Nanobody variants against the Fe-S cluster assembly protein HesB

The target is HesB from Actinomycetes, possibly a single domain of it: MLQLTENATTIVRSISEQSQGAGLRLASNAEPDGALSAALVPTAEAEDQVIEQEGARVFLDQGAAAELDDKILDAGMDASGNVQFGISQQG

The starting binder is a nanobody: EVQLVESGGGLVQPGRSLTLSCAASGFTSGILSMGWYRQAPGKQRELVAAIEGGKPEYADSVKGRFTISRDNAKNSIYLQMNSLRPEDTALYYCAAFYGGDYFVLYWGQGTQVTVSS

Predicted starting complex, target first:
């Protein structure tokens, strides 16, 4: 199961608190390079895996859930308020 | 430098319509998704609409009244706001996810929409 760092939890929580049911959705990209797509969405899709950690909501489509099962989501915010997300291996 | 520039805000009467535009520039790879947020005075910023891969999604408070669309040739999104109400009054922000080896969420500066008699 995808794990969130403390930084990612804090940042995604601030997004999730903006409206009821909102969260960060990660979806498997059909592209051969394995890139993920990302969006802020008002609610999860019916088939999404929902990860909720300390008020942070992350939604994964079935492909992303499988690809990210052994991964960690990290995040940081720059001085302008832009957010950079990174994926790394557990363990 | 990546930039998102909103436009189209203004003062309108209840029941009227506005179209907001957001132009994205400075991106070196494809934009993964874009969306609109709004922040009313004294409230937290809330998601209004998002579009990923051509699929729109809406907050319940605006379903049936607002429509998000994207023009890939102009690297822009639009928010058509119909049947505007005083509670729609807010600063409306454009946001975009841009991807490569990692994802970056960028924000615009906002455009004011005021719905008042």
């Amino acid at each position: 199961m995808l794990q969130l760092t403390e930084n990612a939890t804090t940042i995604v929580r601030s997004i999730s608190e903006q409206s009821q049911g909102a969260g960060l959705r990660l979806a498997s990209n059909a592209e051969p390079d394995g890139a993920l797509s990302a969006a802020l969405v008002p609610t999860a899709e019916a088939e999404d895996q929902v990860i909720e950690q300390e008020g942070a909501r992350v939604f994964l489509d079935q492909g992303a859930a499988a690809e990210l099962d052994d991964k960690i989501l990290d995040a940081g915010m720059d001085a302008s308020g832009n957010v950079q997300f990174g994926i790394s291996q557990q363990g | 430098e990546v930039q998102l520039v909103e436009s189209g805000g203004g003062l309108v009467q209840p029941g009227r319509s506005l179209t907001l535009s957001c132009a994205a520039s400075g991106f070196t790879s494809g934009i993964l998704s874009m969306g609109w947020y709004r922040q009313a005075p004294g409230k937290q910023r809330e998601l209004v609409a998002a579009i990923e891969g051509g699929k729109p999604e809406y907050a319940d408070s605006v379903k049936g009244r607002f429509t998000i669309s994207r023009d890939n040739a102009k690297n822009s999104i639009y928010l058509q706001m119909n049947s505007l109400r005083p509670e729609d009054t807010a600063l409306y922000y454009c946001a975009a996810f841009y991807g490569g080896d990692y994802f970056v969420l960028y924000w615009g500066q906002g455009t004011q929409v005021t719905v008042s008699s």

Residues are numbered sequentially along each chain, without an antibody numbering scheme. The site lies mainly on the target strands L24 to A27, S37 to V41 and G81 to I87, with the loop residues P42, T43 and E45 alongside. All structures and outcomes here are model predictions, and experiments might show something different.

We begin in the binder's CDR3, where Y106 rests against target N82. What does Y106T do, trading the ring for a small polar side chain?

Prediction: The variant is expected to be a stronger binder. T106 hydrogen bonds to target N82, although binder Y102 loses its contact with target Q84. A short hydroxyl group probably suits the asparagine's amide better than a ring does. Y106T is carried forward.

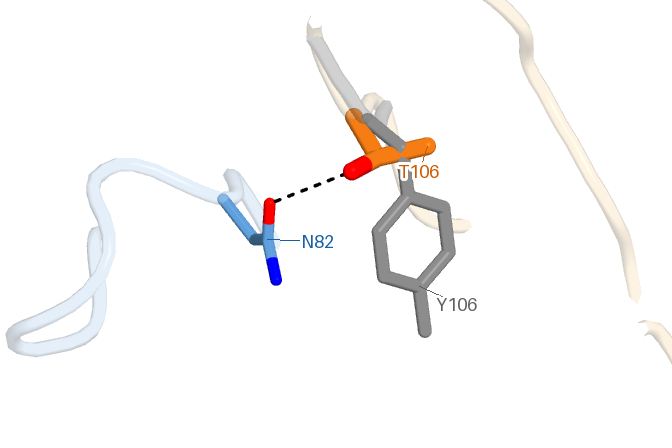
Y106T beside target N82, with the old side chain gray, the new one orange and target residues blue. Dashes in these pictures mark polar contacts in a single prediction; the description keeps to bonds found in a majority of the models.

In CDR2, binder Y58 only grazes target P42. What happens when Y58G removes its side chain?

Prediction: Expected binding is about the same, and Y58 stays. Glycine remains at the fringe of target P42, so the ring seems to add little to the interface.

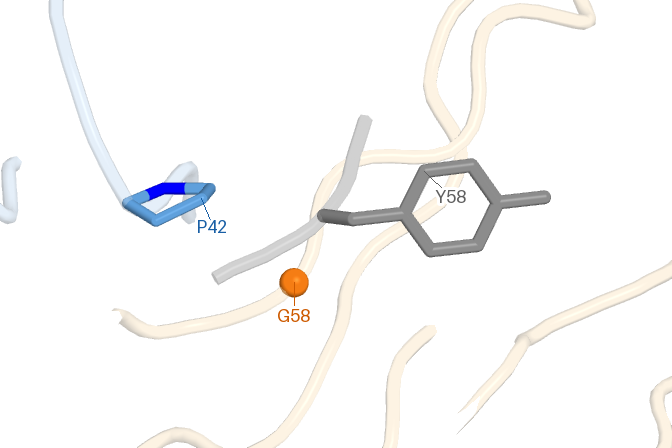
Y58G near target P42.

Next door, binder E57 lies against target P42, close to the like charge of target E45. How does the neutral amide of E57N fare?

Prediction: The variant is expected to be neither stronger nor weaker as a binder, and is set aside. N57 keeps the P42 contact and hydrogen bonds to the backbone of target T43, while binder L47 and Y102 gain contacts with target L40 and Q84, respectively. These favorable-looking changes do not explain the level result.

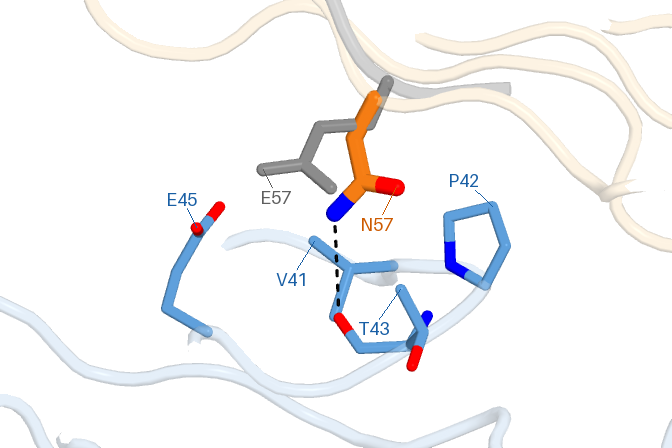
E57N with target V41, P42, T43 and E45.

Suppose the charge near target E45 is reversed, and binder L105 in CDR3, whose backbone hydrogen bonds to that of target V83, is shortened. What follows from E57R+L105V?

Prediction: A weaker binder is expected, and neither mutation is kept. R57 forms a salt bridge with target E45 and touches V41, but also approaches the target's positive R25. V105 keeps the backbone bond and meets target F85. The new repulsion or valine's shape could be responsible, and the pair cannot tell us which.

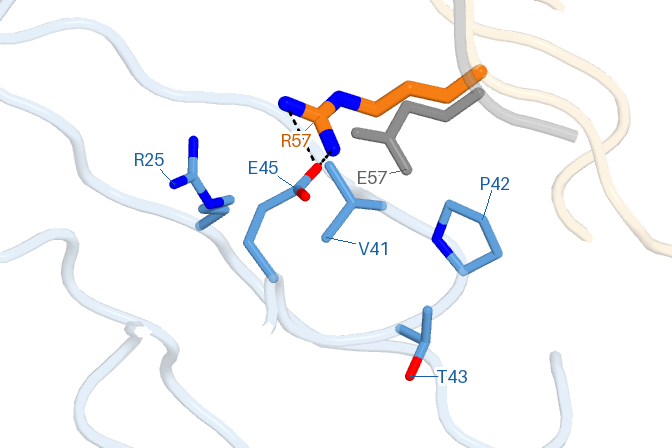
E57R among target R25, V41, P42 and E45.

Binder F103 in CDR3 nestles among target L26, L36, A38, F85 and I87, and pairs its backbone with that of F85. Binder Y98 has no steady partner. What about Y98R+F103P?

Prediction: This is expected to be a far weaker binder, with no reliable placement on the target. Proline lacks both the aromatic ring and a backbone NH, which is a plausible cause, though Y98R may contribute.

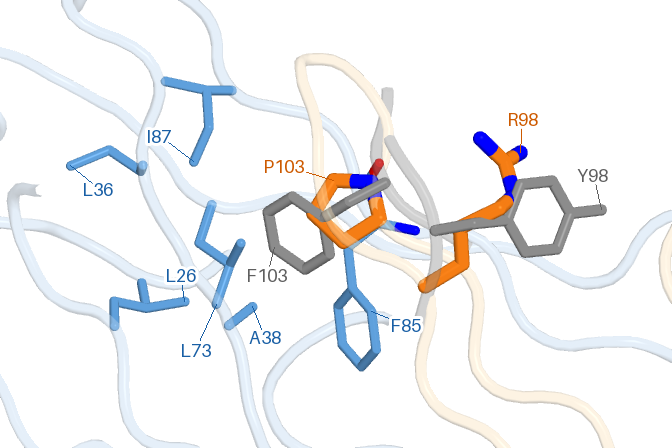
Y98R+F103P with target L26, L36, A38, F85 and I87.

Binder V104 leans on target Q84. Does it matter if V104T swaps a methyl group for a hydroxyl?

Prediction: No real change in binding is expected, so valine remains. T104 only brushes target V83 and Q84, suggesting that little depends on this side chain.

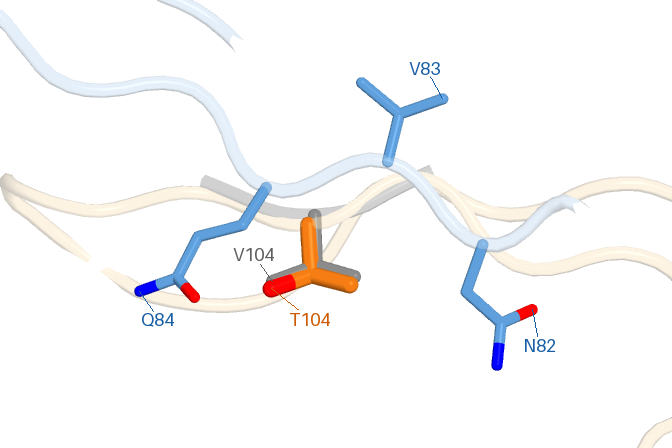
V104T beside target N82, V83 and Q84.

In CDR1, binder L32 touches target S37, while binder S33 hydrogen bonds to the backbone of target A38 and contacts A39. What comes of L32Y+S33V?

Prediction: The pair is expected to make a much weaker binder, and no dependable complex emerges. Valine cannot make serine's side-chain hydrogen bond, and tyrosine may crowd the strand. Either could account for the loss.

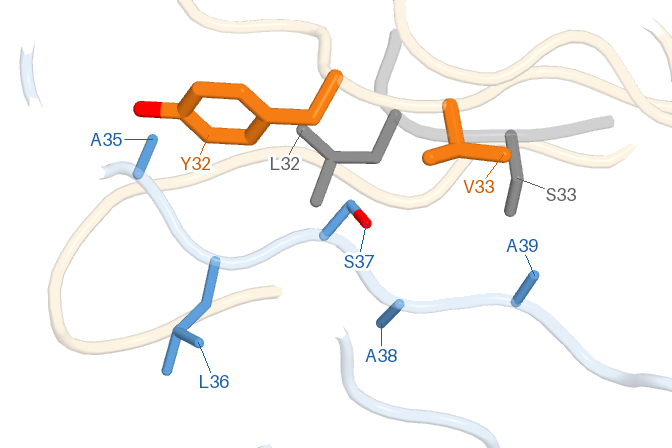
L32Y+S33V along target A35 to A39.

Now a ring replaces that serine by target A38, and methionine replaces the binder tyrosine that skims target P42. Where does S33Y+Y58M land?

Prediction: It too is expected to be a far weaker binder, without a convincing bound position. Since binder position 58 tolerates glycine, suspicion falls on S33Y, though that mutation is not tested alone.

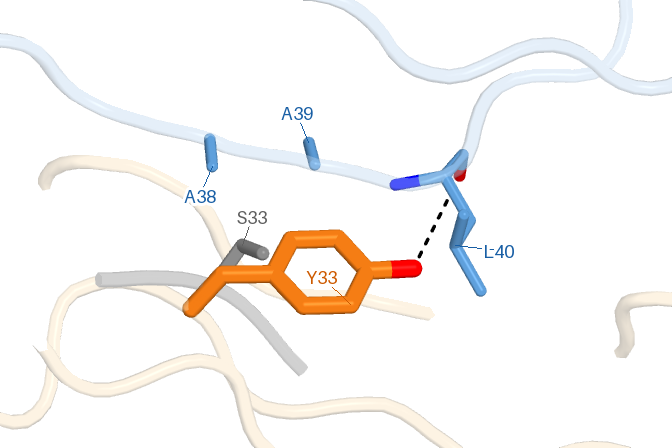
S33Y with target A38, A39 and L40.

Return to binder E57, against target P42 and near E45. What if E57D shortens the acid?

Prediction: Binding is expected to hold level, and the mutation is not adopted. D57 still touches target P42 and still sits near the negative E45, so the chemistry has hardly changed.

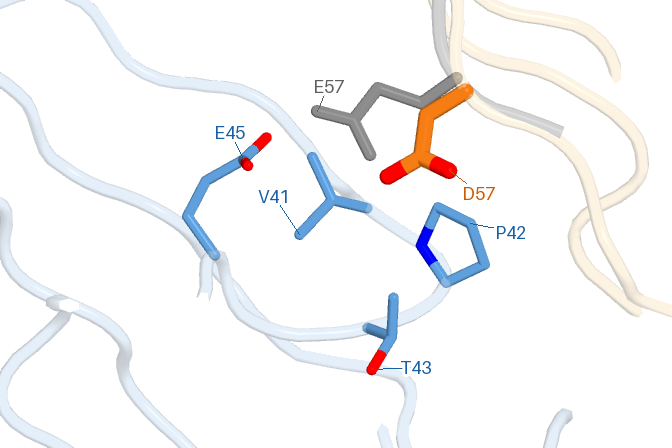
E57D near target P42 and E45.

Binder A59 in CDR2 makes only glancing contact with target P42. What does the much larger side chain of A59Y bring?

Prediction: An about equally strong binder is expected, so alanine stays. Tyrosine merely skims target Q20 and P42, probably because this position lies at the rim of the interface.

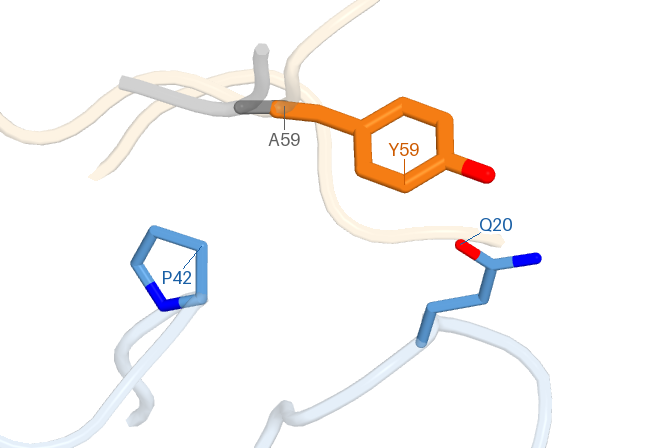
A59Y near target Q20 and P42.

Binder F97 in CDR3 contacts target L24, A38, A39, L40 and F85. How does this patch receive F97R?

Prediction: The variant is expected to be a much weaker binder and cannot be placed with confidence. All those target side chains are nonpolar, so a buried charge would probably find no partner.

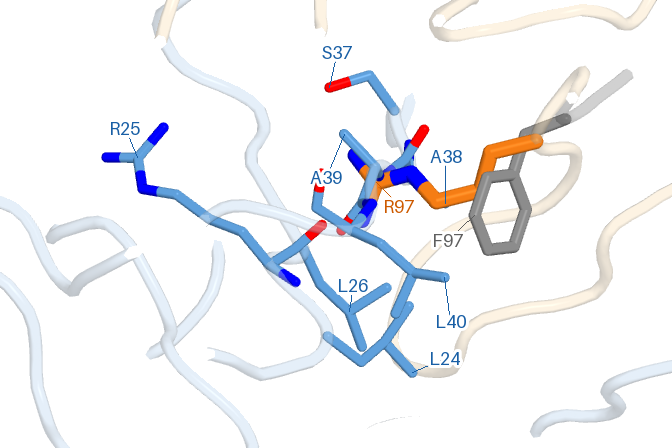
F97R overlaid on the earlier design's pose, with target L24, A38, A39 and L40.

In the best design so far, binder E52 in CDR2 forms a salt bridge with target R25, hydrogen bonds to S37 and touches A39. What is the effect of E52M?

Prediction: A stronger binder is expected. M52 spreads across target R25, L26, A27, S37, A38 and A39, and the backbone of binder L32 gains a hydrogen bond to target S37. Flexible nonpolar packing over both strands apparently outweighs the lost polar bonds. E52M joins Y106T.

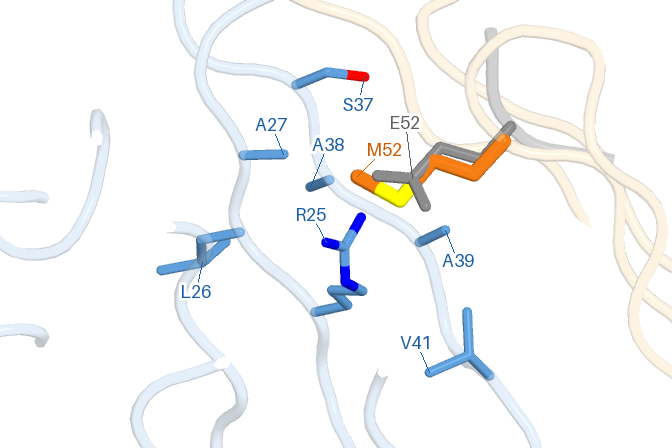
E52M with target R25 to A27 and S37 to A39.

With M52 in place, binder E57 still lies on target P42 near E45. How does E57N do in this setting?

Prediction: Expected strength is again essentially unchanged, and E57 stays. N57 touches target V41 and P42 and hydrogen bonds to E45 and the T43 backbone. Binder L47, A50 and F103 also pick up target L40, V41 and L36, respectively. Added contacts alone evidently do not guarantee a gain.

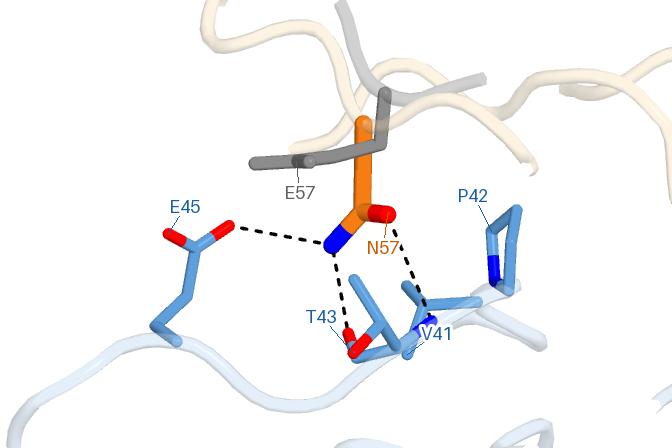
E57N in the M52 design, with target V41, P42, T43 and E45.

Binder F97 covers the patch around target A38 and L40, while binder F103 meets target L26, A38, F85 and I87. What if F97V+F103D replaces both rings?

Prediction: The result is expected to be a far weaker binder, with no trustworthy bound arrangement. An acid in nonpolar surroundings and a general loss of packing are likely reasons, but the two mutations cannot be separated.

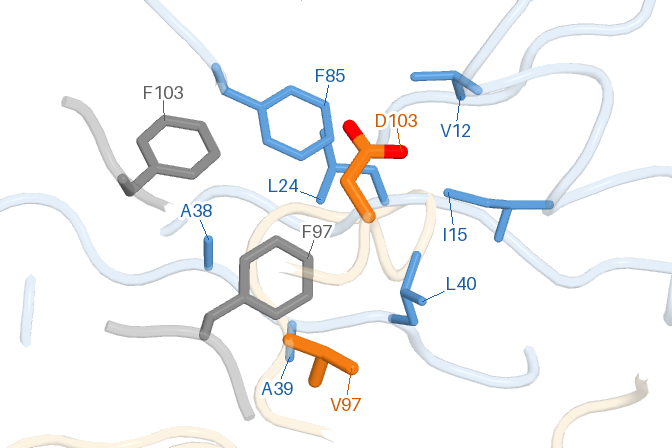
F97V+F103D overlaid on the earlier design's pose, with target L24, A38, L40 and F85.

Consider asparagine again beside target P42 and E45, now with isoleucine replacing the ring that contacts target L24, A38, A39, L40 and F85. What does E57N+F97I give?

Prediction: This variant is expected to be a stronger binder. N57 again bonds to target E45 and the T43 backbone, and binder L47, A50 and F103 make the same gains as before. I97 contacts just target A38 and A39, and binder L32 loses its backbone bond to target S37. Because E57N alone is neutral, the gain seems to need F97I, by itself or in combination. Isoleucine may fit more comfortably, though its reduced contacts do not show why. Both mutations are carried forward.

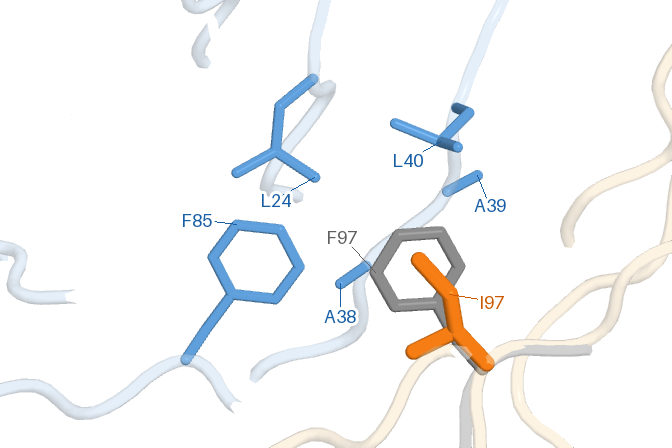
F97I with target L24, A38, A39, L40 and F85.

Binder V104 now only brushes target N82, V83 and Q84. Does V104T make a difference here?

Prediction: It is expected to bind about as well as the best design so far, and is left out. T104 settles against target Q84, apparently to little effect.

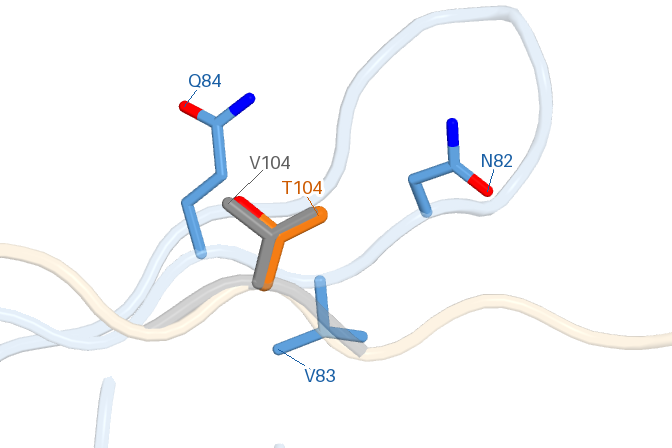
V104T in the I97 design, with target N82, V83 and Q84.

Binder L105 lies against target L40 and V83 and pairs its backbone with that of V83. What happens when L105I moves the side chain's branch point?

Prediction: A weaker binder is expected, so leucine stays. I105 retains those contacts and adds target F85, and binder I97 reaches target L40, but binder T106 loses its hydrogen bond to target N82. Branching next to the backbone may disturb this stretch, which would also fit the earlier variant containing L105V.

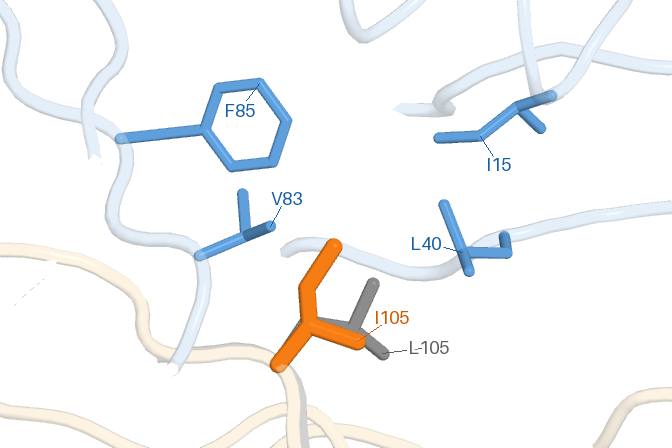
L105I among target I15, L40, V83 and F85.

Binder Y102 in CDR3 has only slight contact with target F85 and G86. How does Y102S compare?

Prediction: The two designs are expected to be comparable binders, and tyrosine is retained. Serine still grazes target F85, so the ring appears dispensable.

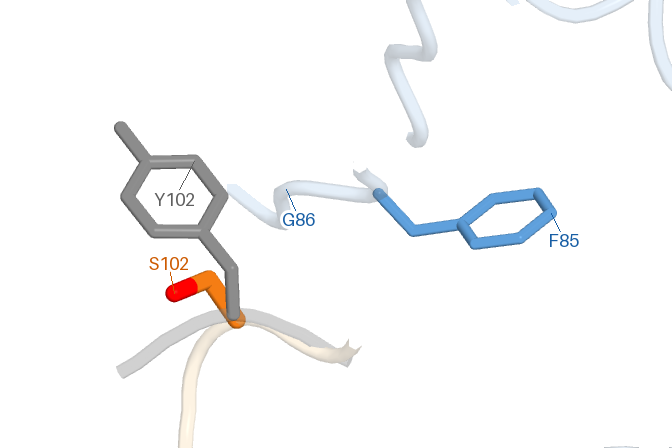
Y102S near target F85 and G86.

Binder I97 sits on target A38 and A39. What of I97T, similarly branched but smaller and polar?

Prediction: This is expected to be a far weaker binder. T97 touches target A38 and hydrogen bonds to its backbone, and binder W107 gains contact with target V83, but the packing of position 97 on target A39 is gone. The new bond probably cannot repay the loss of nonpolar bulk.

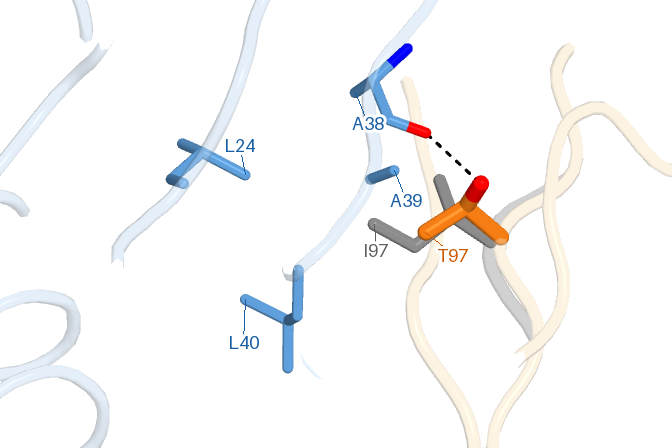
I97T with target L24, A38, A39 and L40.

The best design overall carries E52M+E57N+F97I+Y106T. Its interface is modelled with confidence, and it is expected to be a far stronger binder than the start: EVQLVESGGGLVQPGRSLTLSCAASGFTSGILSMGWYRQAPGKQRELVAAIMGGKPNYADSVKGRFTISRDNAKNSIYLQMNSLRPEDTALYYCAAIYGGDYFVLTWGQGTQVTVSS

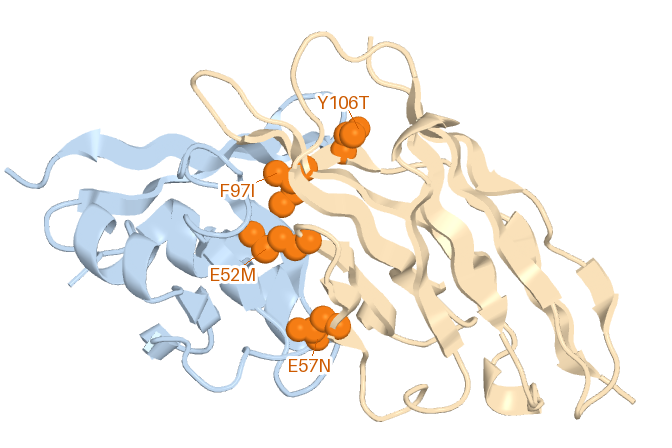
The whole final complex, with the target pale blue, the binder pale orange and the side chains that differ from the start as orange spheres.

What, then, does this target want from a binder? The predictions favor nonpolar side chains over its strands: methionine at binder position 52, isoleucine at 97, phenylalanine at 103 and leucine at 105, the last two also pairing their backbones with target F85 and V83. Around these they favor small hydrogen-bonding side chains, with S33 at the backbone of target A38, T106 at target N82 and, in company with I97, N57 at target T43 and E45.

Binder positions 58, 59, 102 and 104 appear tolerant of the single mutations tried. The predictions argue against a charged or polar residue at 97 and against branching next to the backbone at 105. Less certainly, because the evidence comes from paired mutations, they also argue against enlarging S33 or giving up the ring of F103.